Scientist: The target is a type II toxin-antitoxin system RelE/ParE family toxin from Gammaproteobacteria.

Target sequence: MYKIELSTAAAKIYLRLPFSVRSQMDSRLQLLAQDPYARNNNIKLLTGEKGCYRLRVGDWRIIYEIVNDSLTIYVIKIGQRKEVYIHEDAPTDYLKK

Starting minibinder: QEREMTREEREILADFLRGLREALRELEKAARSGSSIKEAKDYAFQANIIATFIYSFLKRVAQ

The two are predicted to dock like this:
């Protein structure tokens, strides 16, 4: 089972989520932690991103990476669909480990 | 390394401590009301996410 870690930016958003949204997001994160590679229509591998994924939860998007060396799902960003936009800013160094 | 936290860092920590207390309060309510194991696990999961962030945050500010 993978552990969930949040960036500071993601954690600030997480803490301020309305309860129903946070509850829904927690349920999806628990499933992700059990098997981050399970087939899931709400997950996409981001174009131009090495090891970065997007998880859709209603109107919200979670941008994350999978760090297999430490069995960690590192959540980079949480935002609504208009506010979440990642091209090539994913850290490349984590792919070499 | 053993520097004092900035005002901003202390405010961030205080916010997350408040969030952790709220999550633990919900877990305690679930335990007292005889709620399902699943409901209790959901509150515990939330508490774990917040506590994990607090530890990571403190490690980063300690450099």
């Amino acid at each position: 089972m993978y552990k969930i870690e949040l960036s500071t930016a993601a954690a600030k958003i997480y803490l301020r989520l309305p309860f129903s949204v946070r509850s829904q997001m927690d349920s999806r994160l628990q499933l992700l932690a059990q098997d981050p590679y399970a087939r899931n229509n709400n997950i996409k591998l981001l174009t131009g991103e090495k090891g970065c994924y997007r998880l859709r939860v209603g109107d919200w998007r979670i941008i994350y990476e999978i760090v297999n060396d430490s069995l960690t799902i590192y959540v980079i960003k949480i935002g609504q669909r208009k506010e979440v936009y990642i091209h090539e800013d994913a850290p490349t160094d984590y792919l070499k480990k | 390394q053993e520097r004092e936290m900035t005002r901003e860092e202390r405010e961030i920590l205080a916010d997350f401590l408040r969030g952790l207390r709220e999550a633990l309060r919900e877990l305690e309510k679930a335990a007292r009301s005889g709620s399902s194991i699943k409901e209790a696990k959901d509150y515990a999961f939330q508490a774990n996410i917040i506590a994990t962030f607090i530890y990571s945050f403190l490690k980063r500010v300690a450099q």

Colleague: All structures and binding outcomes here are computed predictions, with no measurements behind them.

Scientist: Binder F53 rests against target T8 and A11. Is F53→Y favourable or unfavourable?

Colleague: Neither; it is predicted to be neutral, so the starting design stays. Tyrosine keeps both contacts and hydrogen-bonds to T8, perhaps just repaying the cost of taking its hydroxyl out of water.

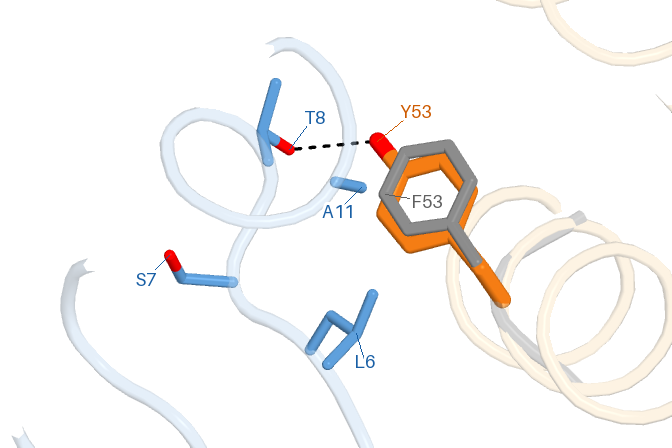
F53→Y beside target L6, S7, T8 and A11, with the old side chain gray, the new orange and the target blue. These views use one predicted model apiece and draw its polar contacts as dashes; the text counts only contacts that most of the models share.

Scientist: Binder F16 touches target A11, K12 and L15, while I49 meets target I4, L6 and Y14. Which label fits F16→I + I49→L?

Colleague: Detrimental, in the prediction. L49 keeps those partners and binder I50 gains L15, but I16 holds only L15. Losing the broad aromatic ring may be the cost.

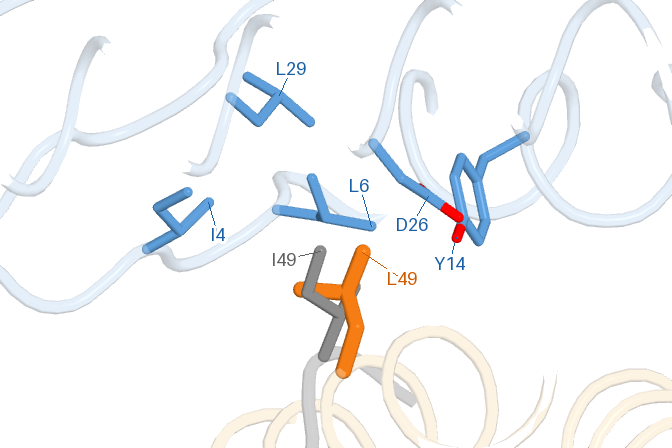
I49→L beside target I4, L6 and Y14.

Scientist: Binder F45 lies against target I4, D26, L29 and Q30; D15 grazes target L15, and T52 target I4 and E5. Is D15→E + F16→Y + F45→Y + T52→V better, worse or a tie?

Colleague: Worse, as modelled. E15 forms a salt bridge with target R16, but the binder shifts: Y45 loses I4 and L29, Y16 loses K12, and I49 leaves its patch. The added hydroxyls may suit these greasy surfaces poorly.

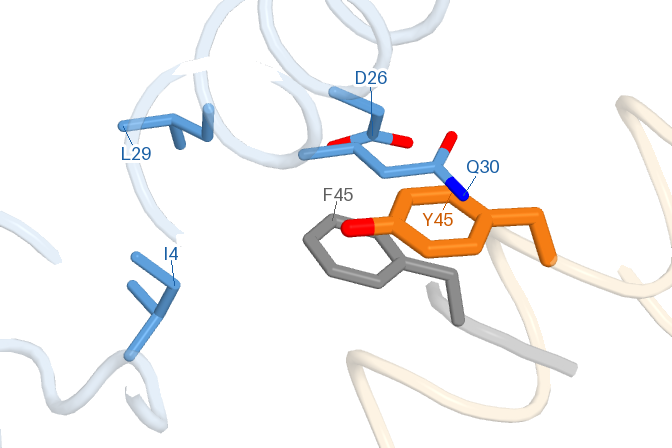
F45→Y beside target I4, D26, L29 and Q30.

Scientist: Binder Q46 touches target R22 and hydrogen-bonds to D26; I50 brushes target Y14 and L15, and S56 target E5. How does Q46→S + I49→L + I50→L + S56→N rank against the running best?

Colleague: Above it in predicted binding, so all four edits carry forward. S46 hydrogen-bonds to Y14 and R22, L49 keeps its patch, L50 settles against Y14, and N56 bonds to E5. Closer engagement of Y14 may help, though no edit is isolated.

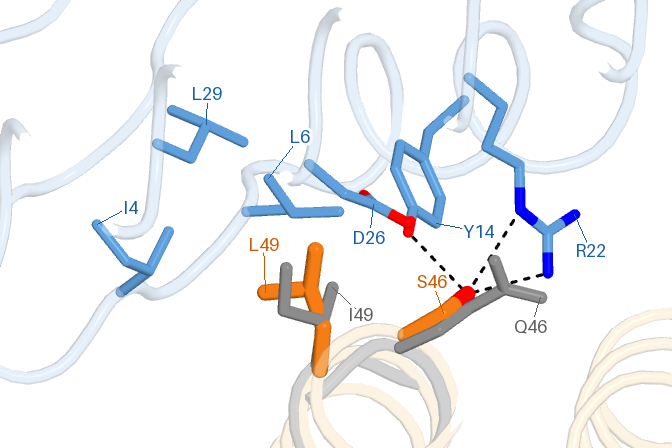
I49→L + Q46→S beside target I4, L6, Y14, R22 and D26.

Scientist: Binder D15 now forms a salt bridge with target R16, K38 skims target S27, and F16 and F45 retain their original partners. Would D15→V + F16→Q + K38→Y + F45→Y give me a better binder?

Colleague: No, it is predicted to be far worse, with no reliable placement on the target. Removing a charge pair while making two hydrophobic contacts more polar probably sacrifices too much.

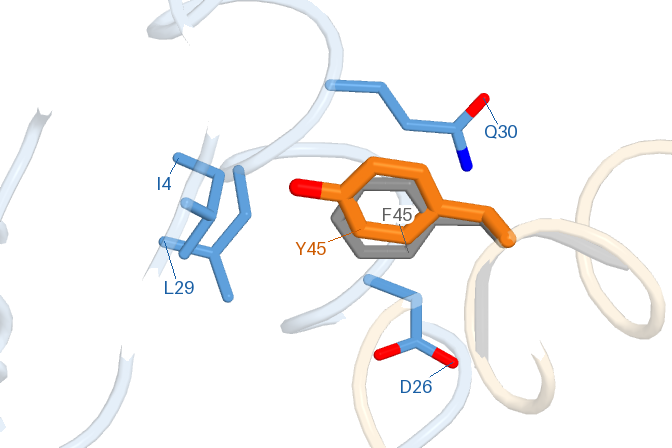
F45→Y, overlaid on the earlier design's pose, beside target I4, D26, L29 and Q30.

Scientist: Binder D42 hydrogen-bonds to target Q30, and L49 and L50 share target Y14. Is F16→I + D42→G + L49→I + L50→F favourable?

Colleague: Unfavourable, by prediction. F50 reaches target Y14, L15 and R22, but G42 loses the Q30 bond and I16 loses target K12. Glycine may also loosen the helix.

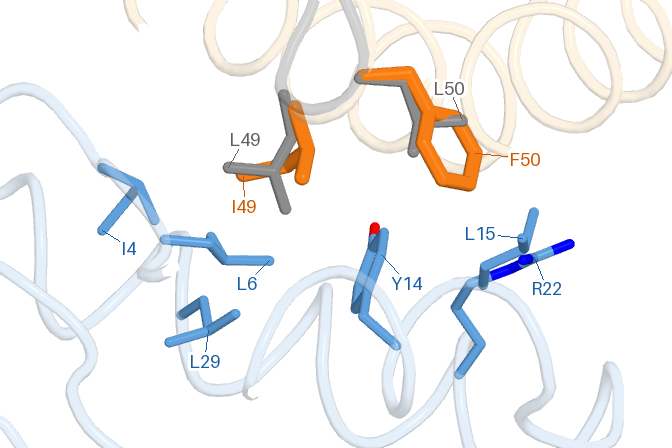
L49→I + L50→F beside target I4, L6, Y14, L15 and R22.

Scientist: How would you label D15→E alone, lengthening the partner of target R16?

Colleague: Strongly detrimental, as computed. E15 only grazes R16, and the binder shifts, losing its packing against target K12 and its bond to Q30. Glutamate bridged to R16 in an earlier mutant, so length alone doesn't explain this.

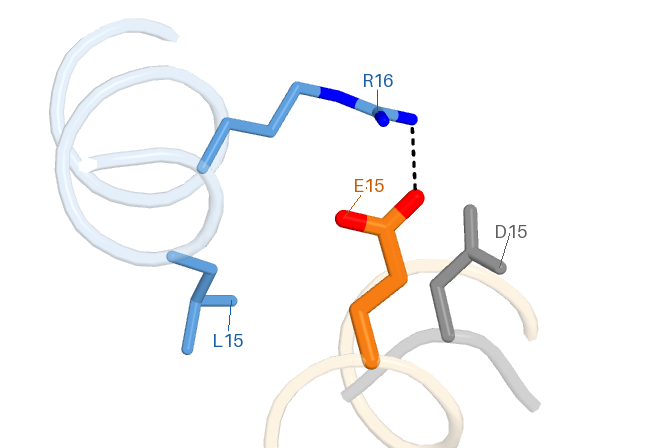
D15→E beside target L15 and R16.

Scientist: F53→H changes the ring lying on target T8 and A11. Better, worse or a tie?

Colleague: Predicted worse. H53 keeps both and bonds to the backbone of target L6, while binder N56 loses its bond to target E5. A smaller, more polar ring may cover this surface less well.

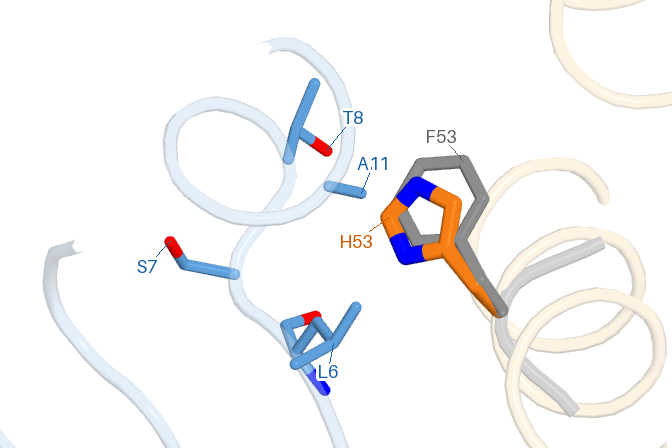
F53→H beside target L6, S7, T8 and A11.

Scientist: Binder I12 leans on target K12, and Y43 on target F19. Where does I12→F + Y43→H rank?

Colleague: Above the running best in the prediction, and both edits stay. F12 and H43 keep the same partners, while binder N56 loses its bond to target E5, so the contacts don't explain the gain.

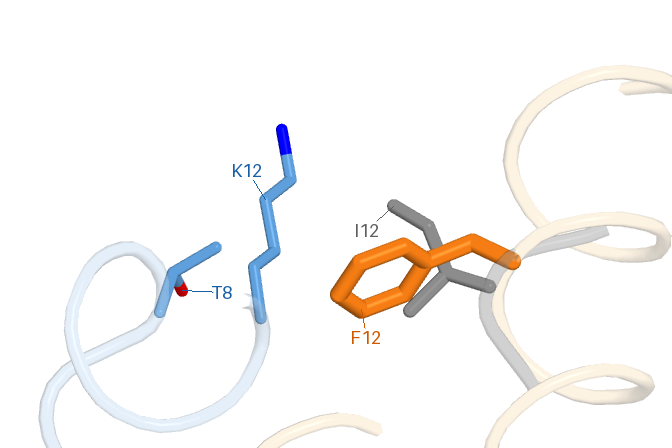
I12→F beside target T8 and K12.

Scientist: Binder L49 covers target I4, L6 and Y14, with L50 also on Y14. Would ordering L49→V + L50→I improve my binder?

Colleague: No, expect a worse one. The partners are unchanged, so the reason is uncertain. Both replacements branch close to the backbone, which generally suits a helix less well than leucine does.

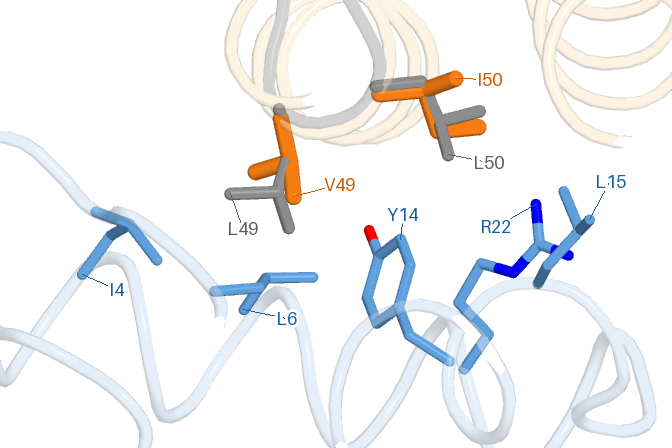
L49→V + L50→I beside target I4, L6 and Y14.

Scientist: Is L50→Q, at that same contact with target Y14, favourable or unfavourable?

Colleague: Very unfavourable in the prediction, and no trustworthy bound arrangement emerges. A polar amide probably cannot replace leucine's hydrophobic surface against the tyrosine.

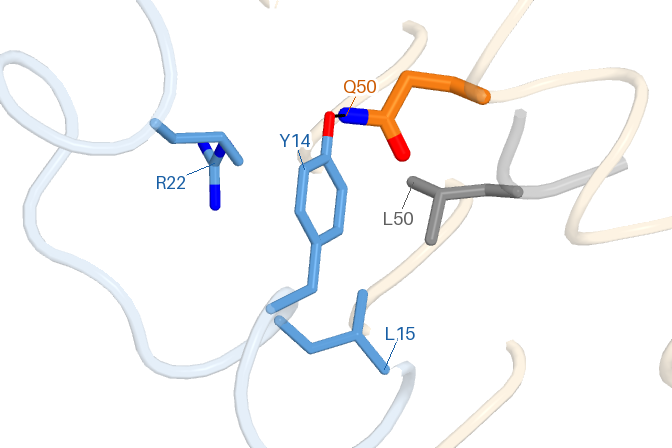
L50→Q beside target Y14, L15 and R22.

Scientist: Binder F45 spans target I4, D26, L29 and Q30. Is F45→V beneficial, detrimental or neutral?

Colleague: Detrimental, as modelled. V45 retains only Q30, and the binder moves, losing hydrogen bonds to target Q30 and Y14. Valine seems too short to reach the hydrophobic I4 and L29.

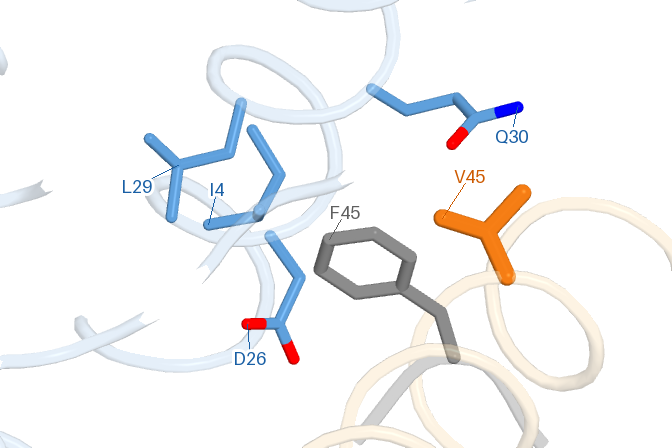
F45→V beside target I4, D26, L29 and Q30.

Scientist: How would you tag L49→M, replacing the leucine on target I4, L6 and Y14?

Colleague: Worse in predicted binding, although M49 keeps those partners and adds target L29. Its flexible chain may cost more to hold still than the added contact repays.

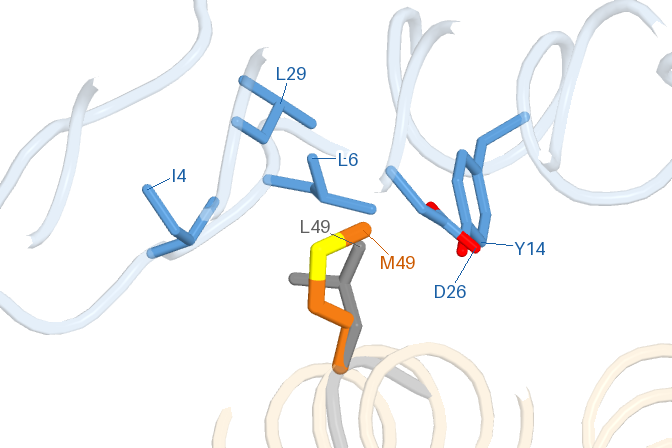
L49→M beside target I4, L6, Y14 and L29.

Scientist: Binder F12 touches target K12, F45 and L49 share target I4, and T52 skims it. Where does F12→D + F45→R + L49→M + T52→N rank?

Colleague: Below the running best, as computed. D12 makes a salt bridge with K12 and R45 bonds to target Q30, but R45 loses target I4 and L29, and M49 loses target L6. The polar gains apparently cannot replace that hydrophobic packing.

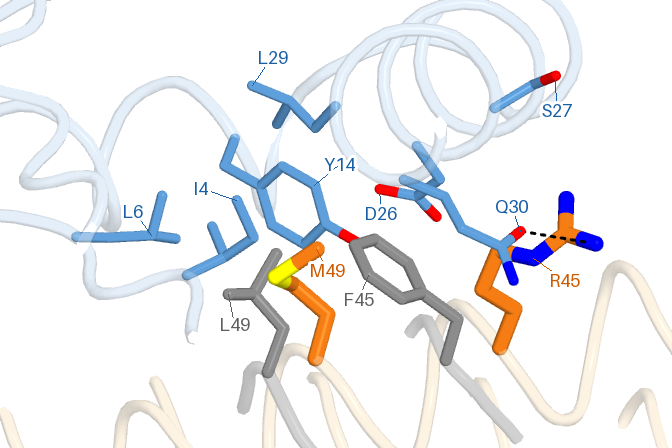
F45→R + L49→M beside target I4, L6, Y14, D26, L29 and Q30.

Scientist: Binder F16 now covers target A11 and L15, N56 grazes target E5, and F45 and F53 keep their original partners. Would F16→L + F45→W + F53→L + N56→Q bind better?

Colleague: No, the prediction is worse. W45 keeps its partners and Q56 bonds to E5, but the binder shifts, L16 loses A11, and L53 trades target T8 and A11 for L6. The changed side-chain sizes may disturb how the helices sit.

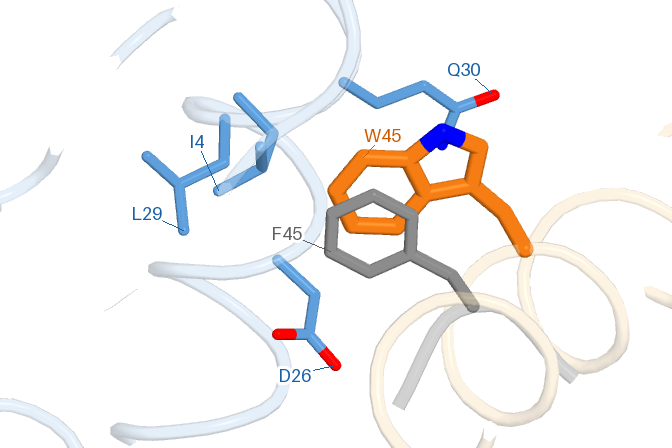
F45→W beside target I4, D26, L29 and Q30.

Scientist: Binder D42 hydrogen-bonds to target Q30. Is D42→N favourable or unfavourable?

Colleague: Favourable in the prediction, and it becomes the running best. N42 keeps Q30 and adds bonds to target S27 and S23, including the S23 backbone. The likely reason is that an amide donates hydrogen bonds as well as accepting them. Dropping a negative charge near target D26 may also help.

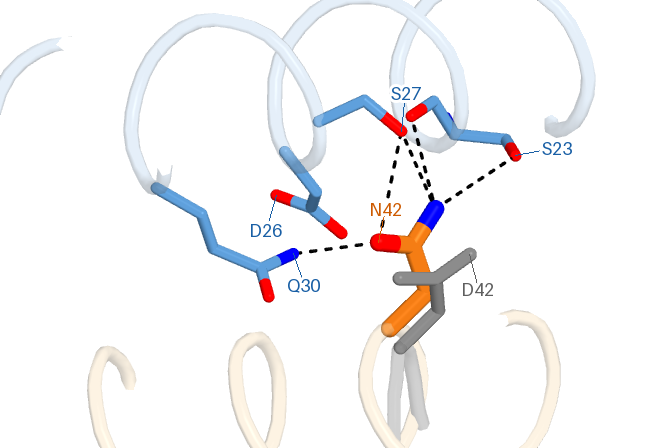
D42→N beside target S23, D26, S27 and Q30.

Scientist: Binder F12 meets target K12, K38 has no lasting contact, S46 bonds to target Y14, and L49 fills its usual patch. What label does F12→L + K38→E + S46→P + L49→F get?

Colleague: Strongly detrimental, as modelled. L12 and F49 keep their partners, but P46 loses the Y14 bond, and binder N42 loses target S23 and S27. Proline may distort the helix, though the other edits could contribute.

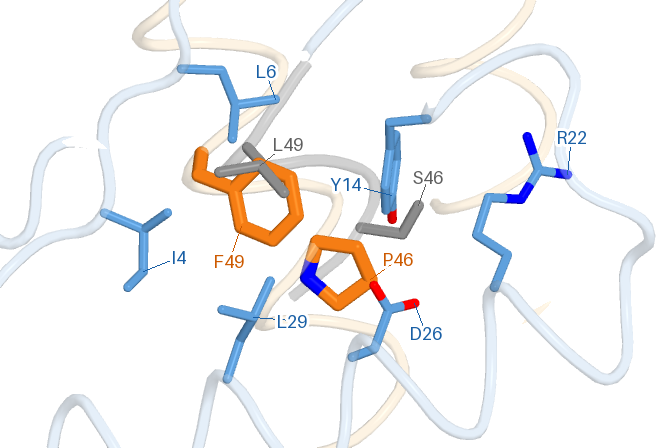
L49→F + S46→P beside target I4, L6, Y14 and D26.

Scientist: Binder F53 still rests on target T8 and A11. In this background, is F53→H better, worse or a tie?

Colleague: Predicted worse again. H53 keeps only A11, while binder D15 picks up target L15. Since tyrosine tied earlier, this site probably prefers a larger aromatic ring.

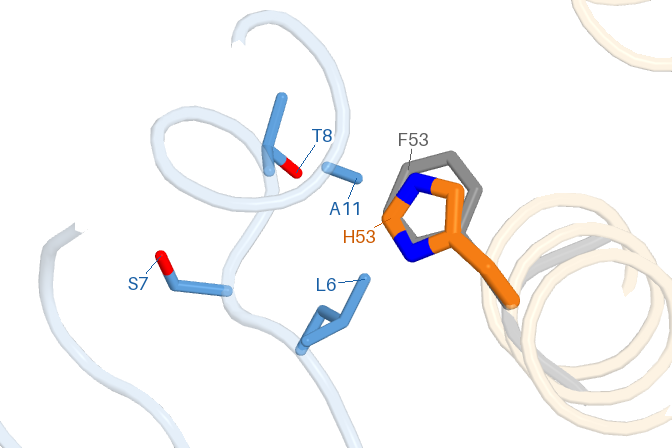
F53→H beside target L6, S7, T8 and A11.

Scientist: Which design is best overall?

Colleague: The mutant carrying I12→F + D42→N + Y43→H + Q46→S + I49→L + I50→L + S56→N. It is predicted to bind far better than the start, with a confidently modelled interface.

Its sequence: QEREMTREEREFLADFLRGLREALRELEKAARSGSSIKEAKNHAFSANLLATFIYNFLKRVAQ

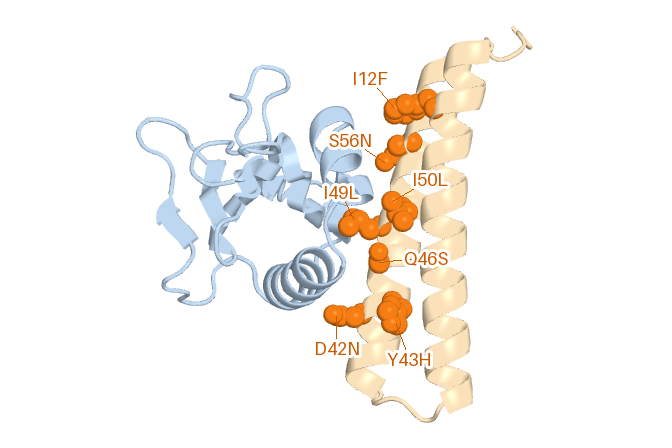
The final complex, with the target pale blue, the binder pale orange and side chains that differ from the start as orange spheres.

Scientist: What does this target want from a binder?

Colleague: The predictions favour a hydrophobic core on the binder's second helix: F45 reaching target I4 and L29, L49 on target I4, L6 and Y14, and L50 against that same tyrosine. Aromatic rings extend it, with F53 on target T8 and A11 and, from the first helix, F16 on target A11 and L15. Binder F12 and H43, on target K12 and F19, are supported only as a pair.

Around that core, they favour short polar side chains: N42 bonding to target S23, S27 and Q30, S46 to target Y14, and D15 pairing with target R16. Binder R60 also bonds to target T8, but no edit tests it.

They disfavour shrinking binder position 45, glutamine at 50, histidine at 53, methionine at 49 and glutamate at 15. Glycine and proline in the second helix look risky too, though they appear only alongside other edits. In these models, a new contact seldom makes up for disturbed hydrophobic packing.